Client: The target is a CARD domain-containing protein from Mastacembelus armatus: MYVFLILTDQTSWAQFVQDVSEQVLNQLLDSLLQQGVINQEEMESARAETRADRARAVIDTVRRKGTEASSVLIDSLCQLDPHVFQNLGPDVK

The starting binder is a nanobody, numbered sequentially: QVQLVESGGGLVQAGGTLKLSCAASGSTSGILSMAWYRQAPGKQRELVASITFLGSTNYADSVKGRFTISKDNAENTLYLRMNSLKPEDTAVYYCKALAVEDSLHYNYWGQGTQVTVSS

This is the structural model for those sequences.
């Protein structure tokens, strides 16, 4: 059984911050709002940031909200941008 | 650490079916997603299908409707059922796991299994 915990820190998301597009970030915010993970104020605050800071805000907000929120982010990213999702970390030989 | 061992590859005629398996062992509790990739000679490795721990799936356009990814959480095993196989599906198929270890993301890869589809 796979188990996802909120054990990641911000630096684990460096590749996401580098690679994710503004379009995907906005789609992520919409999905998180629709699913109740974030509220309207949080979505508007994140959208006010530049692309890289918006990506960091998404990660920080979701990490603070716990495991269920983090699971929704992971699932949403996988659907919206499978390539970015599959490259979140380095390859281990 | 996560170890991945693929099996189920082989030679099959076009139109045939194969089922690939990928057994995961080791520190499997942190696995977020598993995927099948393939690499034909002289080409870049490409994503074939992926599945998250919540069960959401994605497929490459070239395999939609023909391939099905699934997992057995009790056995820590990933599957790829490949129907209506075509010669262009010939490749080495690799299993990949995206996992969290010590609060960091890592990708673990298997050694690959050869699939050859004859006309």
């Amino acid at each position: 059984m796979y188990v996802f915990l909120i054990l990641t820190d911000q630096t684990s998301w460096a590749q996401f911050v580098q690679d994710v597009s503004e379009q995907v970030l906005n789609q992520l915010l919409d999905s998180l709002l629709q699913q109740g993970v974030i509220n309207q104020e949080e979505m508007e605050s994140a959208r006010a940031e530049t692309r890289a800071d918006r990506a960091r805000a998404v990660i920080d907000t979701v990490r603070r909200k716990g495991t269920e929120a983090s699971s929704v982010l992971i699932d949403s990213l996988c659907q919206l941008d499978p390539h970015v999702f599959q490259n979140l970390g380095p390859d281990v030989k | 650490q996560v170890q991945l061992v693929e099996s189920g590859g082989g030679l099959v005629q076009a139109g045939g079916t194969l089922k690939l398996s990928c057994a995961a062992s080791g520190s499997t509790s942190g696995i977020l997603s598993m995927a099948w990739y393939r690499q034909a000679p002289g080409k870049q490795r490409e994503l074939v299908a992926s599945i998250t721990f919540l069960g959401s799936t994605n497929y490459a356009d070239s395999v939609k409707g023909r391939f099905t990814i699934s997992k057995d959480n009790a056995e820590n095993t990933l599957y790829l059922r490949m129907n209506s196989l075509k010669p262009e599906d010939t490749a080495v198929y690799y299993c990949k796991a995206l996992a969290v270890e010590d609060s960091l993301h890592y990708n673990y890869w298997g050694q690959g299994t050869q699939v050859t589809v004859s006309s």

Consultant: Every structure and outcome here is a model's prediction, not a laboratory measurement.

Client: What happens with aspartate in place of the binder's Ser56, serine in place of Asn58 and asparagine in place of Ser103?

Consultant: Ser56 hydrogen-bonds to target Asp75 and Gln79, Asn58 to the Cys78 backbone, and Ser103 to the Leu7 and Asp9 backbones. This candidate ranks far worse than the start, with no reliable binding arrangement. Acid beside Asp75 may be repelled, but the three swaps can't be separated.

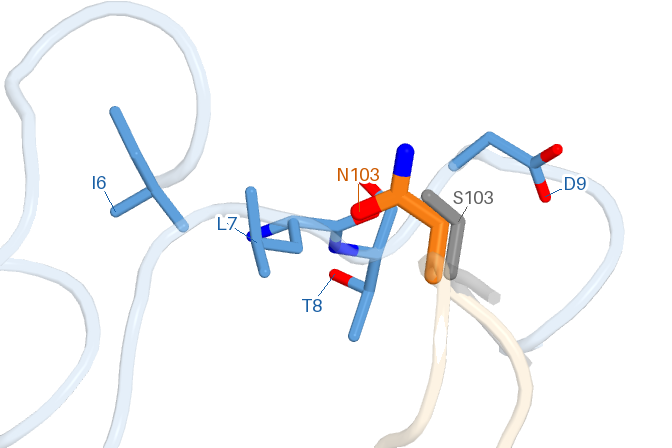
Asparagine in place of Ser103, overlaid on the starting pose near target Leu7 to Asp9, with the old side chain gray, the new orange and the target blue. Only one of the repeated predictions is pictured each time, with dashes for its possible hydrogen bonds; only those that persist from model to model count as bonds in the text.

Client: And isoleucine in place of Leu98, with aspartate in place of Asn107?

Consultant: In CDR3, Leu98 rests against target Phe85 and Leu88, while Asn107 hydrogen-bonds to the Gln86 and Gly89 backbones. Predicted binding weakens sharply, and no dependable pose emerges. Aspartate cannot donate hydrogen bonds as asparagine does, which may contribute.

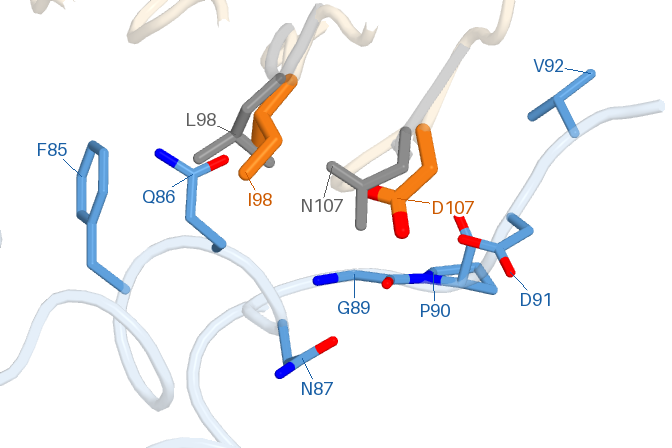
Ile98 and Asp107 overlaid on the starting pose near target Phe85, Gln86 and Gly89.

Client: What about aspartate in place of Ser103, alone?

Consultant: Ser103 lies along target Leu7, Thr8 and Asp9. The candidate ranks worse. The new acid sits near Asp9 and neighboring CDR3 contacts disappear, suggesting repulsion in this pose.

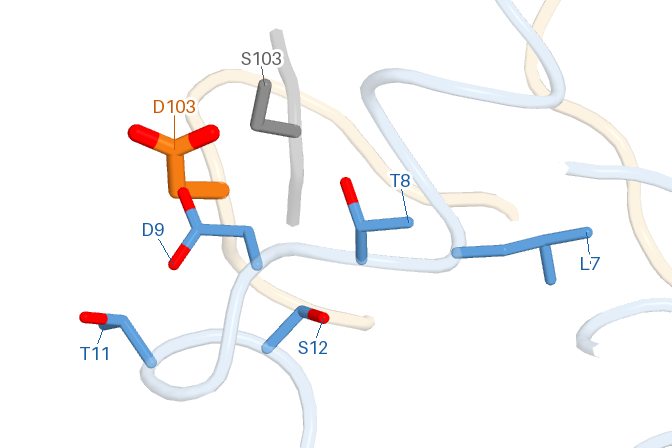
Aspartate in place of Ser103 beside target Thr8 and Asp9.

Client: Suppose we put valine in place of Ile31, tyrosine in place of Ser56 and phenylalanine in place of Leu98?

Consultant: Ile31 grazes target Val3, Ser56 bonds to Asp75 and Gln79, and Leu98 meets Phe85 and Leu88. The ranking is far worse, without a trustworthy pose. Two added rings might crowd the interface.

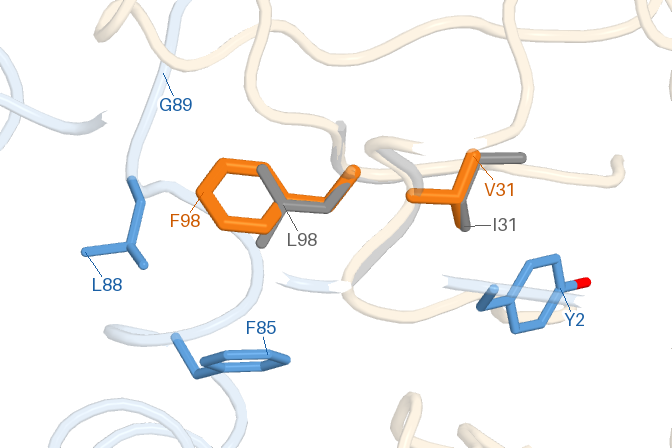
Val31 and Phe98 overlaid on the starting pose near target Tyr2, Phe85 and Leu88.

Client: How about threonine in place of Asn58, aspartate in place of Ser103 and phenylalanine in place of His105?

Consultant: Asn58 touches target Cys78 and Pro82, and Ser103 the Leu7 to Asp9 loop. His105 bonds to Ser12 and contacts Thr8, Trp13 and Leu88. This ranks better and becomes the current lead. The binder shifts: Phe105 meets target Trp13, Arg63 and Ser70, Thr58 keeps Pro82, and Asp103 moves from Asp9 toward Arg63 and Arg64. Since Asp103 alone ranks worse, its effect apparently depends on the accompanying swaps.

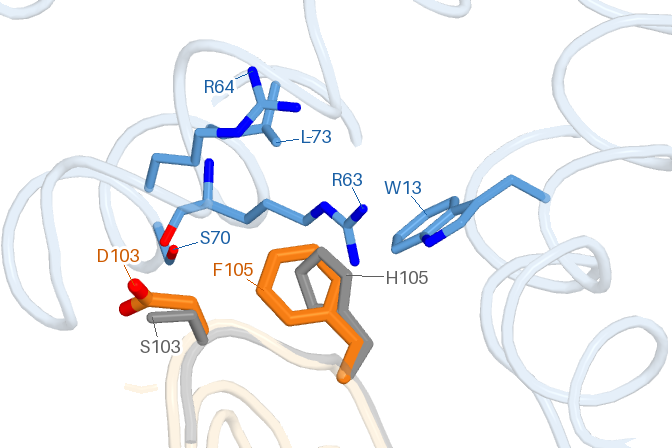
Phe105 and Asp103 near target Trp13, Arg63 and Arg64, with the old binder overlaid on the new pose.

Client: What does serine in place of Phe105 do?

Consultant: The ring lies against target Trp13, Arg63 and Ser70. Removing it greatly weakens predicted binding and leaves the pose uncertain. A small polar group probably cannot cover the broad face of Trp13.

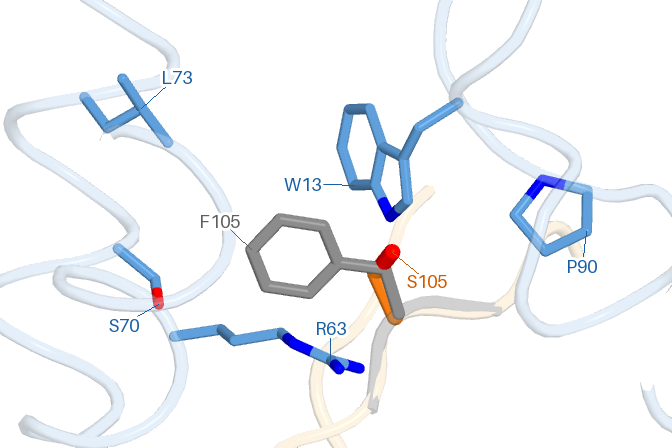
Serine in place of Phe105, overlaid on the lead's pose near target Trp13, Arg63 and Ser70.

Client: And glycine in place of Asp103, plus glutamate in place of Asn107?

Consultant: Asp103 only brushes target Arg63 and Arg64, while Asn107 bonds to the Gly89 and Pro90 backbones. The pair ranks far worse, with no credible pose. Both candidates with acid at 107 fare poorly, hinting that a hydrogen-bond donor matters, though neither isolates it.

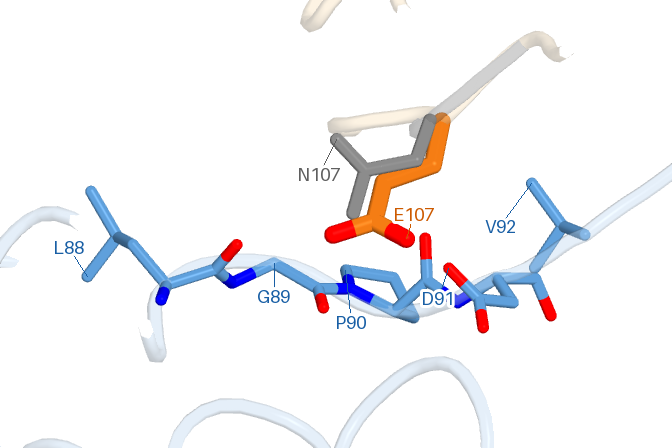
Glutamate in place of Asn107, overlaid on the lead's pose near target Gly89 and Pro90.

Client: What about arginine in place of both Ser56 and Leu104?

Consultant: Ser56 bonds to target Asp75 and Gln79, and Leu104 hardly reaches Arg63. Predicted binding strengthens, making this the current lead. Arg56 lies along Asp75 and bonds to Gln79, while Arg104 merely grazes Ser12. The pose shifts, returning the binder's Leu98 to target Phe85 and bringing Asp103 to Thr8 and Ser12. Positive charge plausibly suits this acidic target, but either swap could be responsible.

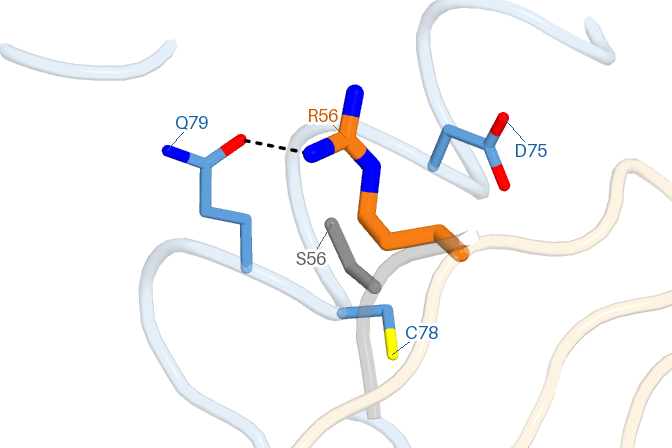
Arginine in place of Ser56 beside target Asp75, Cys78 and Gln79.

Client: Then aspartate in place of Ser29, asparagine in place of Arg56 and leucine in place of Phe105?

Consultant: Ser29 has no steady partner, Arg56 contacts target Asp75 and Gln79, and Phe105 covers Ser12, Trp13 and Leu88. This candidate ranks far worse. Asp29 remains unpartnered, Asn56 bonds to Asp75 but loses Gln79, and Leu105 loses Trp13. Both shorter side chains may lack the necessary reach.

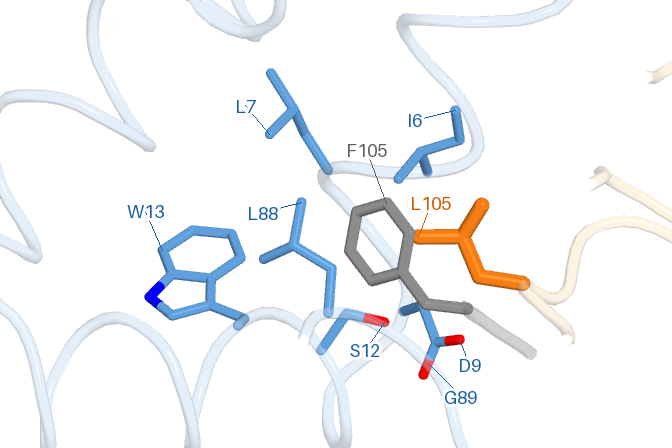
Leucine in place of Phe105 near target Ser12, Trp13 and Leu88.

Client: How about threonine in place of Phe53, glycine in place of Arg104 and tryptophan in place of Phe105?

Consultant: Phe53 skims target Met1, Tyr2 and Ser71, Arg104 skims Ser12, and Phe105 sits against Ser12, Trp13 and Leu88. The ranking is essentially level, so the current lead stays. In a shifted pose, Thr53 bonds to Ser71, and Trp105 also reaches Ile59, Leu73 and Ile74. These gains may offset the binder's loss of Lys96's bonds to target Gln86 and Leu98's contact with Phe85.

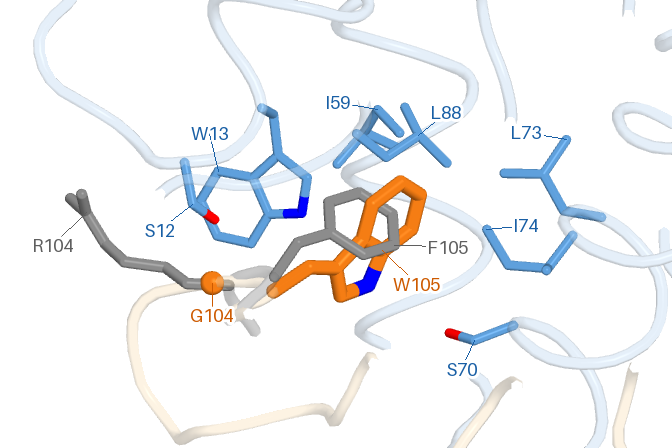
Trp105 and Gly104 near target Trp13, Ile59 and Leu73, with the old binder overlaid on the new pose.

Client: And aspartate in place of Ser29, with methionine in place of Ser33?

Consultant: Both are in CDR1, where Ser29 lacks a consistent contact and Ser33 touches target Phe85 and bonds to Gln86. Binding is predicted to weaken greatly. Asp29 reaches Met1 and Met33 keeps Phe85, but the binder's Lys96 loses its bonds to Gln86. Methionine's bulk may disturb that corner.

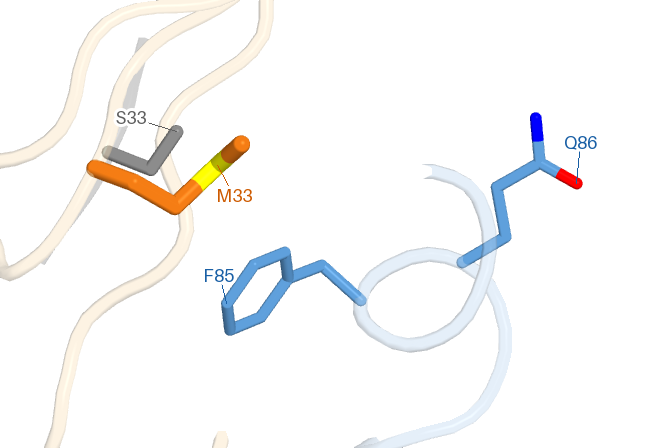
Methionine in place of Ser33 beside target Phe85 and Gln86.

Client: What does phenylalanine in place of Leu98 do by itself?

Consultant: Leu98 nestles against target Phe85 and Leu88. The swap ranks worse. The ring additionally reaches Cys78 and Gln86, but the pose moves and the binder's Ser33 and Thr52 leave Phe85. The extra bulk seems to displace its neighbors.

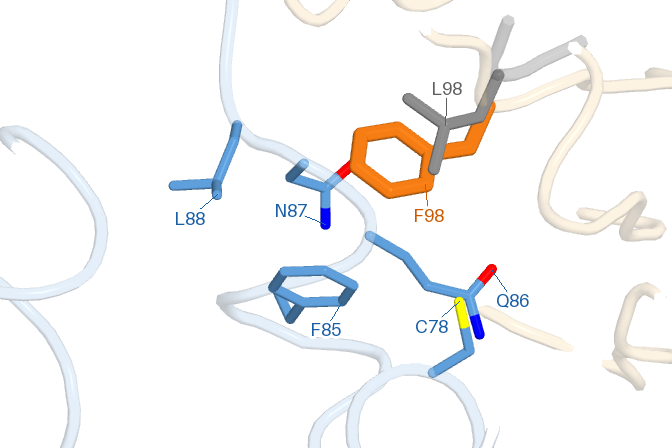
Phenylalanine in place of Leu98 among target Cys78, Phe85 and Leu88.

Client: And threonine in place of Arg104?

Consultant: Arg104 makes only glancing contact with target Ser12. The candidate ranks far worse. Threonine grazes Ser12 too, yet the binder shifts, pulling Lys96 from target Gln86 and Leu98 from Phe85. Local contacts don't explain this, and the level candidate with glycine here suggests arginine isn't indispensable.

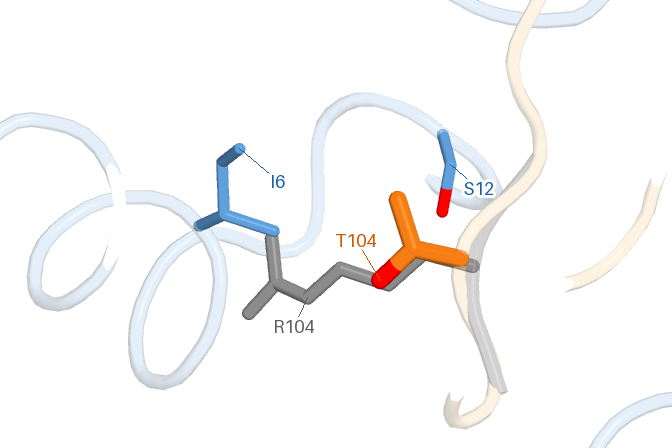
Threonine in place of Arg104 near target Ile6 and Ser12, with the old binder overlaid on the new pose.

Client: What about valine in place of Ser29, phenylalanine in place of Leu54 and lysine in place of Arg56?

Consultant: Ser29 has no regular contact, Leu54 touches target Ser71, and Arg56 spans Asp75 and Gln79. Predicted binding is much weaker. Val29 gains Tyr2 and Phe54 gains Thr67, but Lys56 loses Gln79, and the binder's Lys96 releases Gln86. Charge alone may not replace arginine's hydrogen bonding, although nothing isolates that swap.

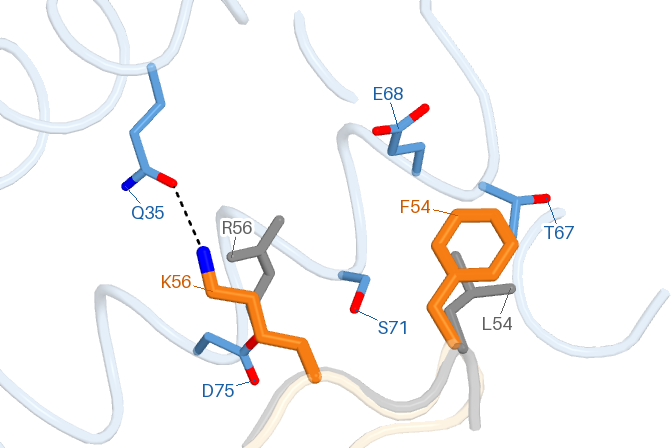
Lys56 and Phe54 near target Thr67, Ser71 and Asp75, with the old binder overlaid on the new pose.

Client: And arginine in place of Leu54?

Consultant: Leu54, in CDR2, leans on target Ser71. The swap ranks better and joins the current lead. Arg54 keeps that contact and adds salt bridges to Glu68 and Asp75. These acids flank Ser71 along a helix, so a long, positive side chain likely complements both.

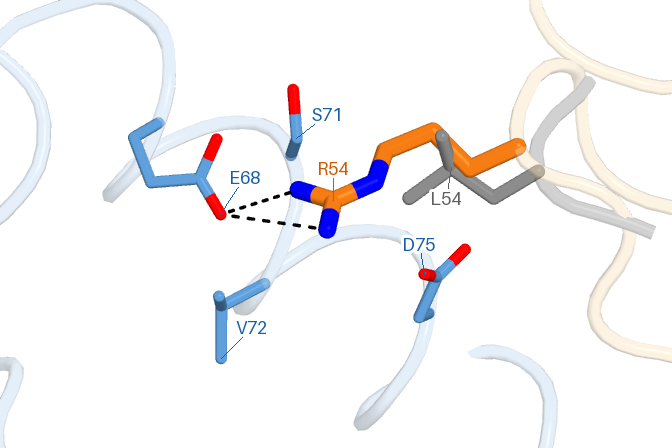
Arginine in place of Leu54 beside target Glu68, Ser71 and Asp75.

Client: How about tyrosine in place of both Ser29 and Ser33, with valine in place of Leu98?

Consultant: Ser29 brushes the target's first three residues, Ser33 touches Phe85, and Leu98 contacts Phe85 and Leu88. The result ranks far worse. Tyr29 meets Met1 and Tyr33 adds Cys78, but Val98 misses Leu88, and the binder's Lys96 loses the Gln86 backbone. The fit around Phe85 may be sensitive to size.

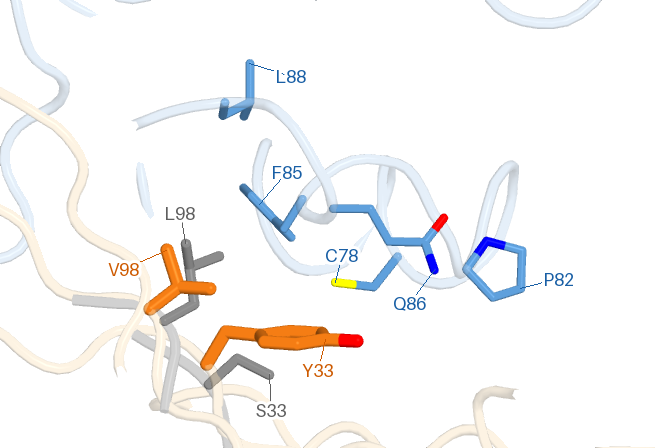
Tyr33 and Val98 near target Cys78, Phe85 and Leu88.

Client: And methionine in place of Phe53, aspartate in place of Arg56 and lysine in place of Arg104?

Consultant: Phe53 contacts target Tyr2 and Ser71, Arg56 holds Asp75 and Gln79, and Arg104 grazes Ser12. Together the swaps weaken predicted binding considerably. Met53 scarcely reaches Tyr2, Lys104 still grazes Ser12, and the binder's Asp103 loses contacts with target Leu7 to Asp9. Asp56 sits near Asp75, so repulsion probably contributes.

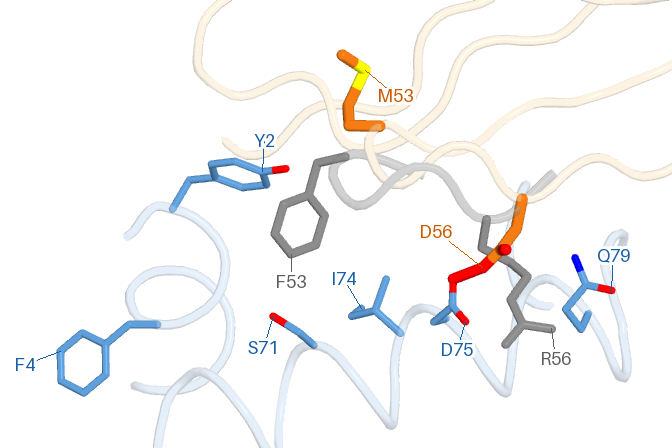
Met53 and Asp56 near target Tyr2, Ser71 and Asp75.

Client: What about glutamate in place of Arg54, phenylalanine in place of Thr57 and leucine in place of Phe105?

Consultant: Arg54 bridges target Glu68 and Asp75, Thr57 lightly touches Gln79, and Phe105 covers Leu7, Ser12, Trp13 and Leu88. This ranks far worse, with no convincing pose. Reversing the charge beside two acids and removing the ring are both plausible causes.

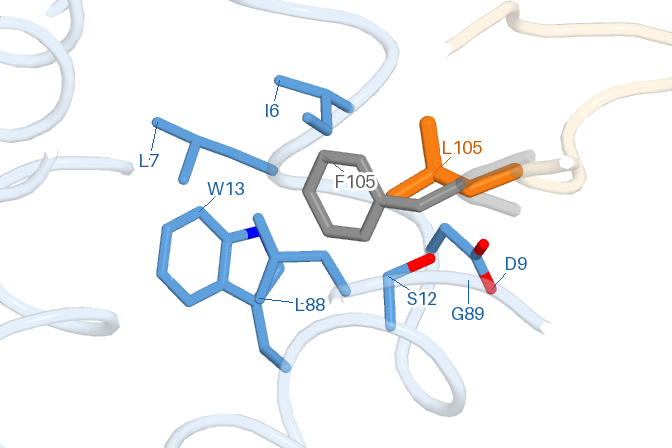
Leucine in place of Phe105 near target Leu7, Trp13 and Leu88.

Client: Which design comes out best overall?

Consultant: The one carrying Arg54, Arg56, Thr58, Asp103, Arg104 and Phe105. It ranks far better than the start, and its interface is confidently predicted: QVQLVESGGGLVQAGGTLKLSCAASGSTSGILSMAWYRQAPGKQRELVASITFRGRTTYADSVKGRFTISKDNAENTLYLRMNSLKPEDTAVYYCKALAVEDDRFYNYWGQGTQVTVSS

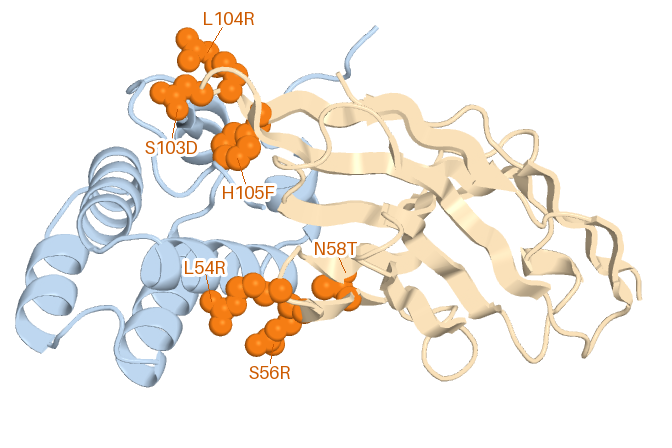
The final complex, target pale blue and binder pale orange, with side chains that differ from the start as orange spheres.

Client: So what does this target want from a binder?

Consultant: The predictions favor long, positive side chains in CDR2, facing the target helix bearing Glu68, Asp75 and Gln79. Arginine at 54 has the clearest support, and arginine at 56 appears to suit too. They also favor an aromatic ring at binder position 105 against target Trp13 and Leu88, with leucine at 98 and a small residue at 33 against Phe85.

Polar contacts complete the modelled interface: the binder's Lys96 bonds to target Gln86, and Asn107 to the backbone between Gln86 and Val92. The binder's Asp103 fits only in context, ultimately bonding to target Thr8 and the Asp9 backbone.

The predictions discourage serine at 105, phenylalanine at 98 and threonine at 104, even though that position makes little contact. Less certainly, since those swaps come in groups, they argue against acids at 54, 56 or 107 and bulk at 33.